The target is a CTAG/Pcc1 family protein from Mycenaceae.

Target sequence: MSSDPDWHTITIRIPFASAKHALIAMQAIQVDAELQPHAVKRTLSVEEDVLIATFDTLTVRLARLTVNSFLENVDLVVRTLQEFGPQADHRPS

Starting antibody Fv, with heavy (HC) and light (LC) chains each numbered sequentially: VH: QVQLQQWGAGLLKPSETLSLTCAVYGGSLSGYGWSWIRQPPGKGLEWIGEIYHSPSTFYNPSLKSRVTMSVDTSKNQFSLKVSSVTAADTAVYFCARLAYGDDGDDVWGKGTTVTVSS VL: QSVLTQPPSASGTPGQRVSISCSGSSSNIGSSPVWWYQQLPGTAPKLLIFINNKRPSGVPDRFSGSKSGTSASLAISGLRSEDEADYYCAAEDRSLEVEVFGTGTKVTVL

Here is the predicted structure of the unmutated complex.
Amino acid sequence: MSSDPDWHTITIRIPFASAKHALIAMQAIQVDAELQPHAVKRTLSVEEDVLIATFDTLTVRLARLTVNSFLENVDLVVRTLQEFGPQADHRPS
Amino acid sequence: QVQLQQWGAGLLKPSETLSLTCAVYGGSLSGYGWSWIRQPPGKGLEWIGEIYHSPSTFYNPSLKSRVTMSVDTSKNQFSLKVSSVTAADTAVYFCARLAYGDDGDDVWGKGTTVTVSS
Amino acid sequence: QSVLTQPPSASGTPGQRVSISCSGSSSNIGSSPVWWYQQLPGTAPKLLIFINNKRPSGVPDRFSGSKSGTSASLAISGLRSEDEADYYCAAEDRSLEVEVFGTGTKVTVL
């Protein structure tokens, strides 16, 4: 309680089919600029096949906003990878 | 510039369901949370909850059992329902996009007066 | 529900400085930034101060905010007749994950 600031921290871990897919997802999501850089800090990284996103936010409401936006972007990337990735080309009949 | 217009029935009998709608002009529902706040006569403000277009919802625990929020993305609108109203639900109801962080940008509707008769 | 406590009223003459206190707890003001709203009679609230001491565009610099511990304060310097309104503090309550508002202070310009 003596450290500043009292920010909220949330870490989300999203597994992908491969490290390649996780890296593609990170790159696609990274292009979005942070709209509120003094109130939100986002860190993206990949460990093996897992995309890791850490958010530091001044308020819970801002955490809700940023996590909601991130998960919508992940959903879009996952749908894109399924449609045009190796699994789409190898789809069983 | 984002503007909010709100409407709904202003006079209700006890046990009825309050239903209010808020339309967003000059912007999209996506990218923000959208709130309802009420103010009983002569009293302070009470946050009811907020909704995202996805549509994740977050409600004040004191009201959660009676409150439902929804979005209509095709009309760029969000709505509030409060079931089983009593005289305690008499208030001015505001829709709003509350400021989140460093932008200092809030937007409020003009309010809808709701009276629950006895 | 927890509420933030404010004096019910404050007054001053034109040109004076008026301060409004806002008292909370460790679960709200003690851990979360503070907002201030001005509500003119018959209108919706308007954001006056965000993140403790920042002013939105268009808000005069005679409005200032501060926060210390579990309390916050709004100061109005150079009081004007148009400042006659109700003022509310607000903060998140981290334990309940809700927005909580102050009890409100009516400022009267004498």

All structures and binding effects described here are predicted by computation, and none has been measured experimentally.

Problem: What does LC S31N do to the starting design, our initial template?

Solution: The edit is predicted to be neutral, so the template stays. Serine and asparagine, both small and polar, only graze target D6.

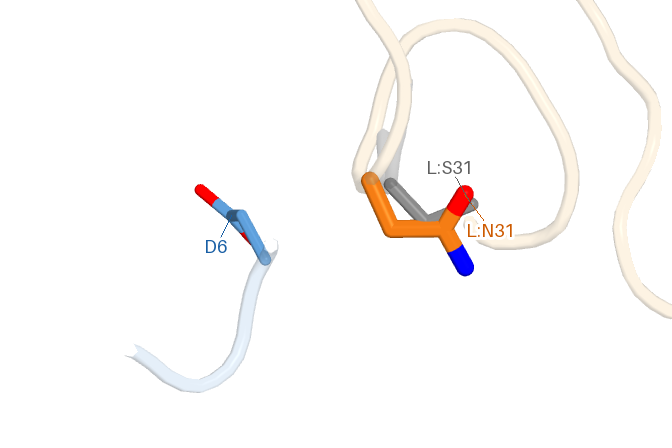
LC S31N near target D6, with the old side chain gray, the new one orange and target residues blue. Each close-up shows one of several predicted models, with close polar atoms joined by dashes; the discussion ignores those that don't recur across predictions.

Problem: How does HC S54R fare?

Solution: This mutant ranks higher and becomes the template. Serine hydrogen-bonds to target N68, whereas arginine lies against N68 and L71 and forms a salt bridge with D75. Its length and positive charge probably suit this helix by bringing an acidic residue within reach.

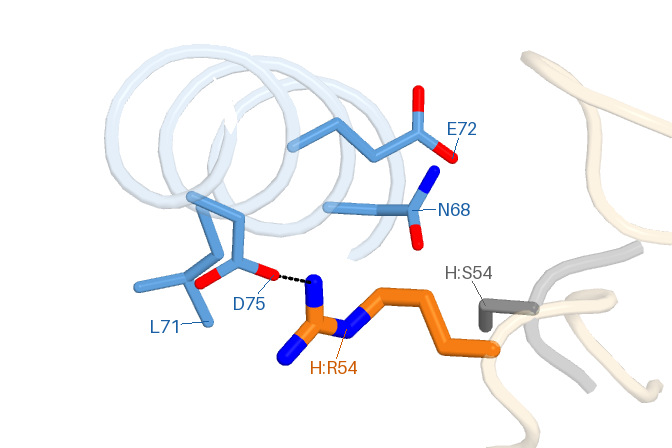
HC S54R with target N68, L71, E72 and D75.

Problem: What happens with HC Y32I/E50Q?

Solution: The mutant is predicted to bind far worse and is dropped. HC E50 forms salt bridges with target R61 and R64, while glutamine offers only a hydrogen bond to R64. Either residue at HC 32 merely brushes target L65, so the lost charge is the likelier cause, though the edits are not separated.

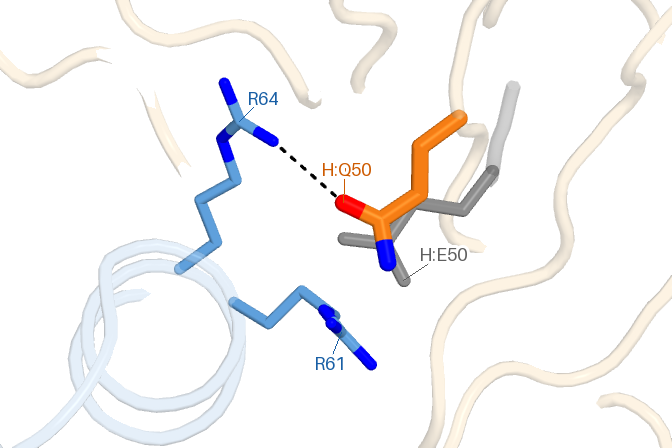
HC E50Q with target R61 and R64.

Problem: What comes of pairing HC S30R with LC S31R?

Solution: The pair is predicted to be beneficial, and both edits join the template. LC R31 rests against target D6, which serine hardly reaches, while HC 30 has no stable contact before or after. Attraction to nearby acidic residues may help, but neither edit can be credited alone.

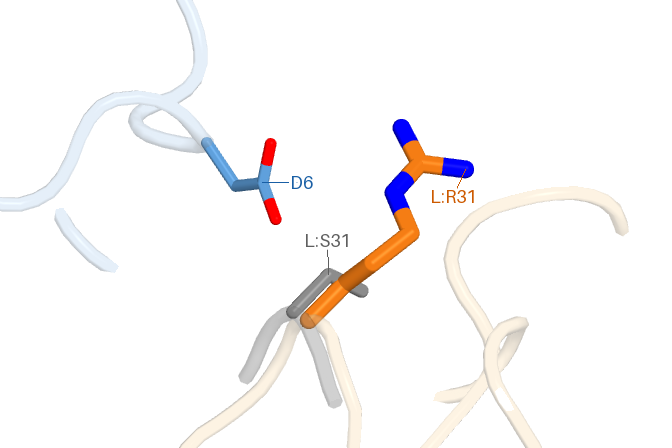
LC S31R beside target D6.

Problem: How does HC F58Y/Y100H compare with the template?

Solution: It ranks about level and is not kept. HC Y58 preserves phenylalanine's contact with target R64 and adds a hydrogen bond to N68. HC H100 loses target L62 but still meets L65 and hydrogen-bonds to R61. Both replacements are aromatic, which may explain the tolerance.

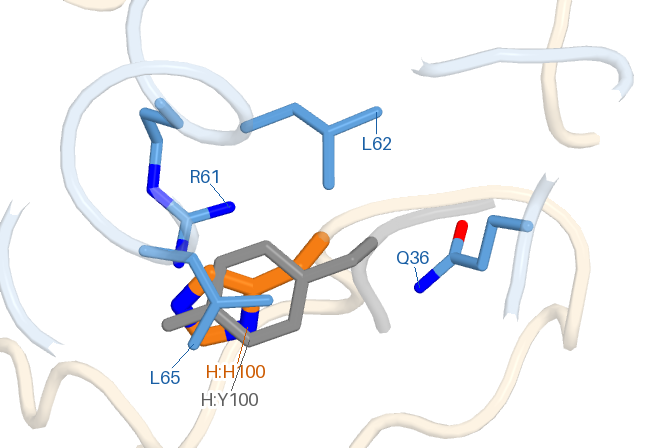
HC Y100H with target Q36, R61, L62 and L65.

Problem: What about HC G31K with LC P33A?

Solution: Predicted binding is essentially unchanged, and the template stands. Lysine, like glycine, only skims target L65 and N68. Alanine trades proline's contacts with target L58 and T59 for one with P5.

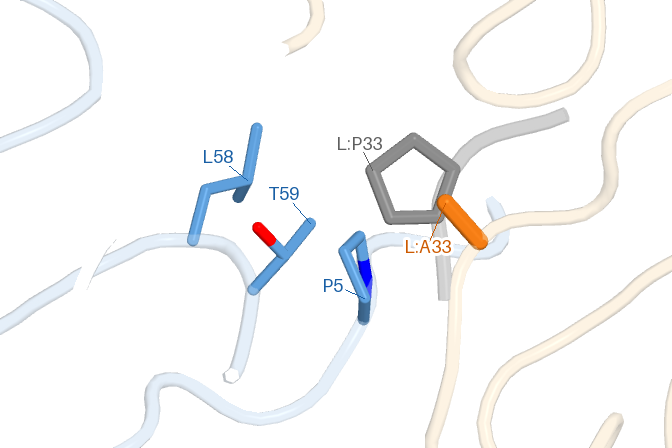
LC P33A with target P5, L58 and T59.

Problem: Where does HC Y32E with LC I51L rank?

Solution: It ranks alongside the template and is set aside. HC 32 remains at the fringe of target L65, and leucine takes over isoleucine's hydrophobic contact with target L58. HC Y100 loses its hydrogen bond to target R61 without evident net cost.

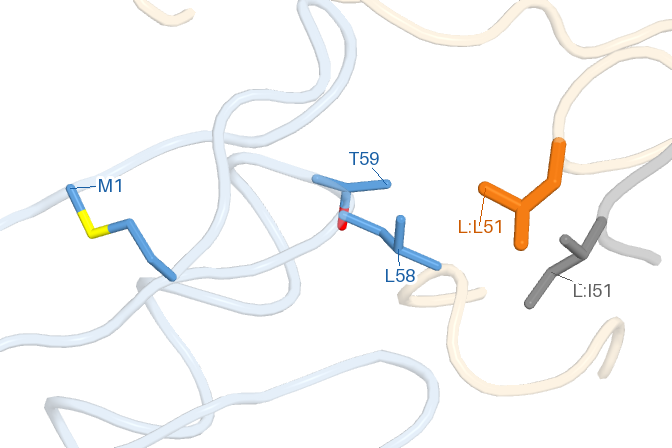
LC I51L with target M1, L58 and T59.

Problem: What follows from HC L98N with LC E99D?

Solution: This mutant is a poorer predicted binder and is discarded. HC L98 holds target R61 through packing and a backbone hydrogen bond, while asparagine makes no lasting contact. LC D99 forms a salt bridge with that arginine where glutamate lay against it, but the pose shifts and HC E50 loses its bridge to target R64. Either edit could be responsible.

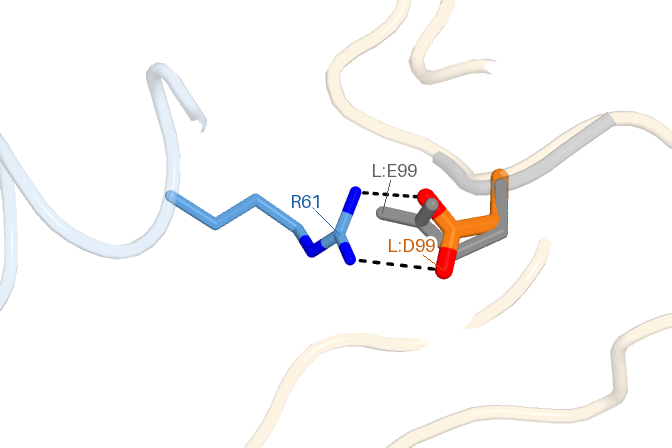
LC E99D near target R61, with the old binder superimposed on the new pose.

Problem: What is the effect of HC Y52Q?

Solution: The edit is predicted to be deleterious, so tyrosine stays. Tyrosine spans target R64, L65 and N68 and hydrogen-bonds to the L65 backbone. Glutamine gains a hydrogen bond to N68 but gives up R64 and the backbone bond. A broad ring apparently covers this helix better.

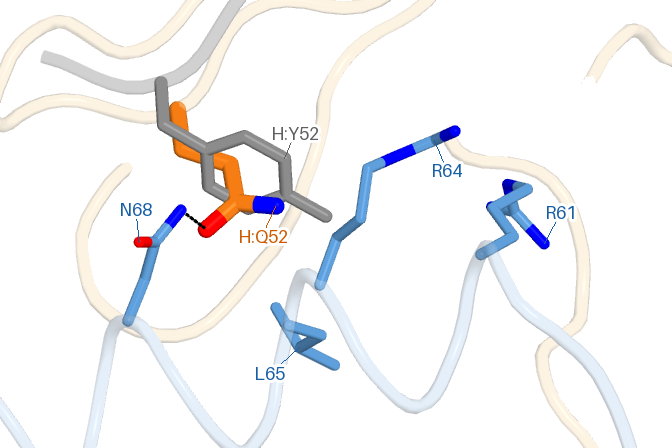
HC Y52Q with target R61, R64, L65 and N68.

Problem: How does HC D102E turn out?

Solution: The mutant is predicted to bind about as well, and the template is retained. Aspartate leans on target Q36, while the longer glutamate also meets H38 and adds hydrogen bonds involving Q36 and the H38 and A39 backbone. These extra contacts leave the flat result unexplained.

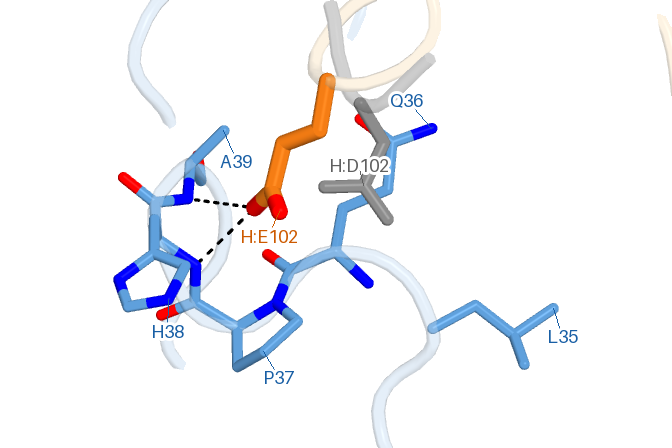
HC D102E with target Q36, H38 and A39.

Problem: What does LC R94L do?

Solution: It ranks lower and is not adopted. Arginine hydrogen-bonds to the backbone of target D6 and L58, which a leucine side chain cannot do; leucine settles against H8 instead. HC E50 and Y100 also lose polar contacts with target R61, so the cost may be partly indirect.

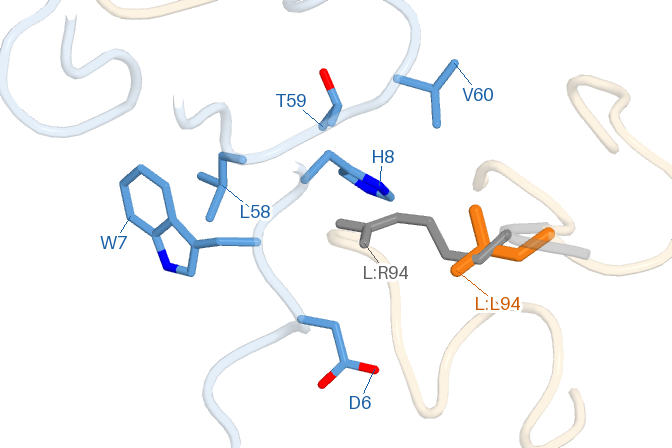
LC R94L with target D6, H8 and L58.

Problem: What happens with HC Y100L?

Solution: The mutant is predicted to bind worse, leaving the template in place. Leucine still touches target R61, L62 and L65, but R61 loses both tyrosine's hydrogen bond and its salt bridge to HC E50. Since histidine is tolerated in a paired mutant, a polar aromatic ring may suit this spot.

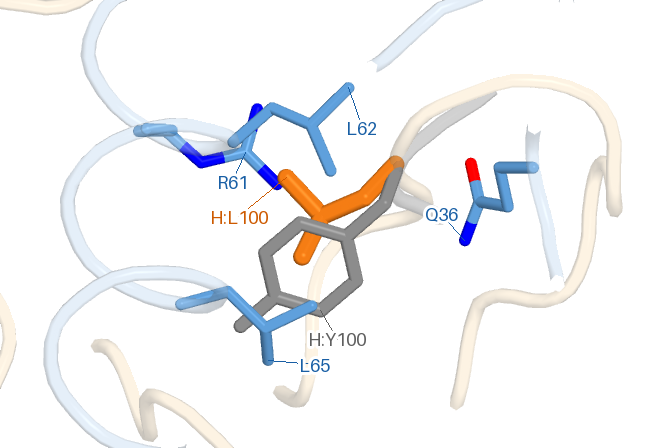
HC Y100L with target Q36, R61, L62 and L65.

Problem: Where does HC G31A/G101E rank?

Solution: It ranks higher, and both edits are carried forward. HC G101 scarcely reaches target Q36, whereas glutamate makes backbone hydrogen bonds to Q36 and H38, fits against A39 and L62, and hydrogen-bonds to T59. HC 31 stays peripheral, and HC R54 gains a salt bridge with target E72. The contacts point to glutamate filling unused space, although alanine may contribute.

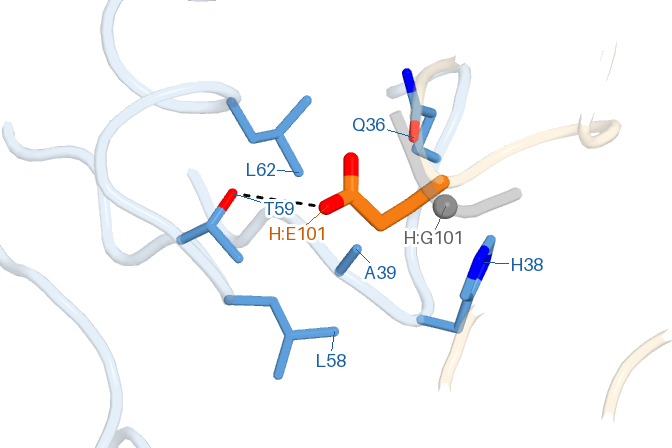
HC G101E with target Q36, H38, A39, T59 and L62.

Problem: How does HC E50Y/L98Q fare?

Solution: It is a far poorer predicted binder and is dropped. Tyrosine lies along target R61 and R64 and hydrogen-bonds to R64, but cannot replace glutamate's salt bridges. Glutamine largely releases leucine's hold on R61. The edits are not separated, but the result again suggests that these arginines need a countercharge.

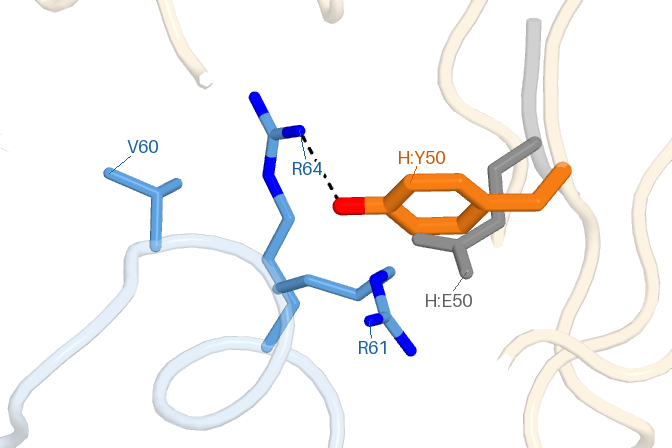
HC E50Y with target V60, R61 and R64.

Problem: What comes of HC L98W/E101D?

Solution: Together the edits are predicted to be deleterious, and neither is kept. Tryptophan touches target R61 without leucine's backbone hydrogen bond, and of glutamate's partners aspartate retains only target A39. Excess bulk, shorter reach or both may be responsible.

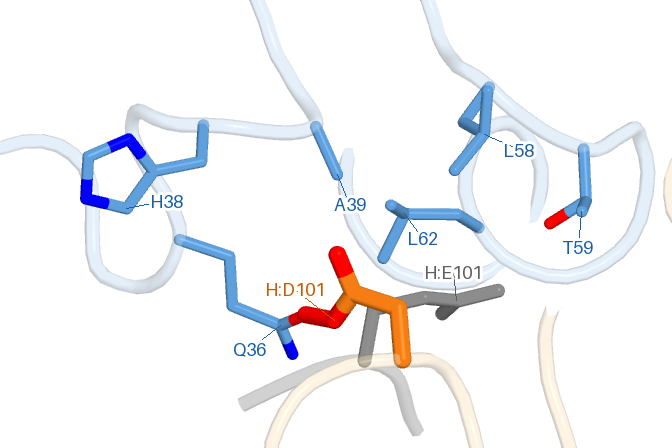
HC E101D with target Q36, H38, A39, T59 and L62.

Problem: What about HC A99E/E101Q?

Solution: The combination is predicted to be neutral, so the template holds. HC 99 bonds to target R61 through its backbone with either side chain. Glutamine keeps glutamate's hydrogen bonds to target Q36, H38 and T59, hinting that length matters more than charge at HC 101, though the added HC E99 could compensate.

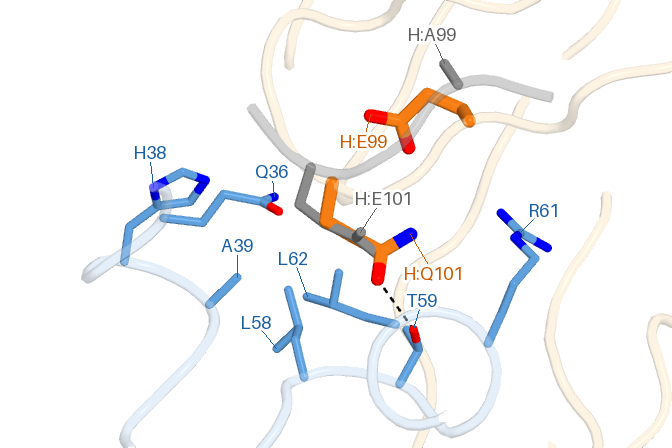
HC A99E/E101Q with target Q36, H38, T59, R61 and L62.

The best design carries HC S30R/G31A/S54R/G101E and LC S31R. It is predicted to bind far better than the start, and its interface is modelled with confidence.

Final sequence: VH: QVQLQQWGAGLLKPSETLSLTCAVYGGSLRAYGWSWIRQPPGKGLEWIGEIYHRPSTFYNPSLKSRVTMSVDTSKNQFSLKVSSVTAADTAVYFCARLAYEDDGDDVWGKGTTVTVSS VL: QSVLTQPPSASGTPGQRVSISCSGSSSNIGRSPVWWYQQLPGTAPKLLIFINNKRPSGVPDRFSGSKSGTSASLAISGLRSEDEADYYCAAEDRSLEVEVFGTGTKVTVL

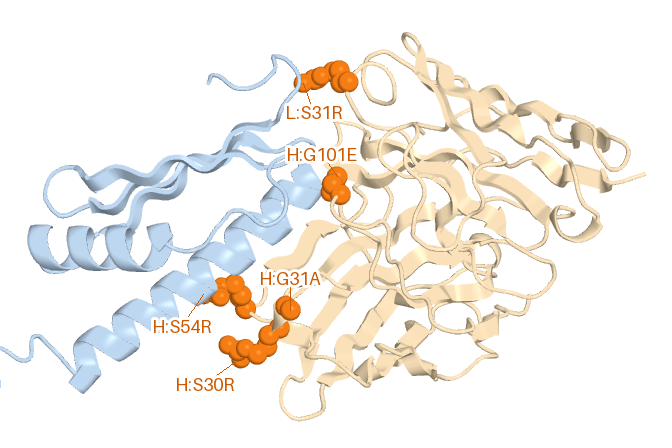
The whole final complex, with the target pale blue, the binder pale orange and side chains that differ from the start as orange spheres.

The predictions favor a binder organized around target R61 and R64, with glutamate at HC 50 to balance their charge, leucine at HC 98 beside R61, and aromatic rings at HC 52 and 100 extending to target L65. They also favor arginine at HC 54 for target E72 and D75, arginine at LC 94 for the backbone of target D6, and probably a long polar side chain at HC 101 to reach target Q36, H38 and T59. Arginines at HC 30 and LC 31 are favored as a pair.

The changes to avoid are removing the charge at HC 50 or replacing HC L98, both judged only from paired edits, along with giving up the ring at HC 52 or 100 or making LC 94 hydrophobic. Extra contacts alone, as at HC 102, do not guarantee better predicted binding.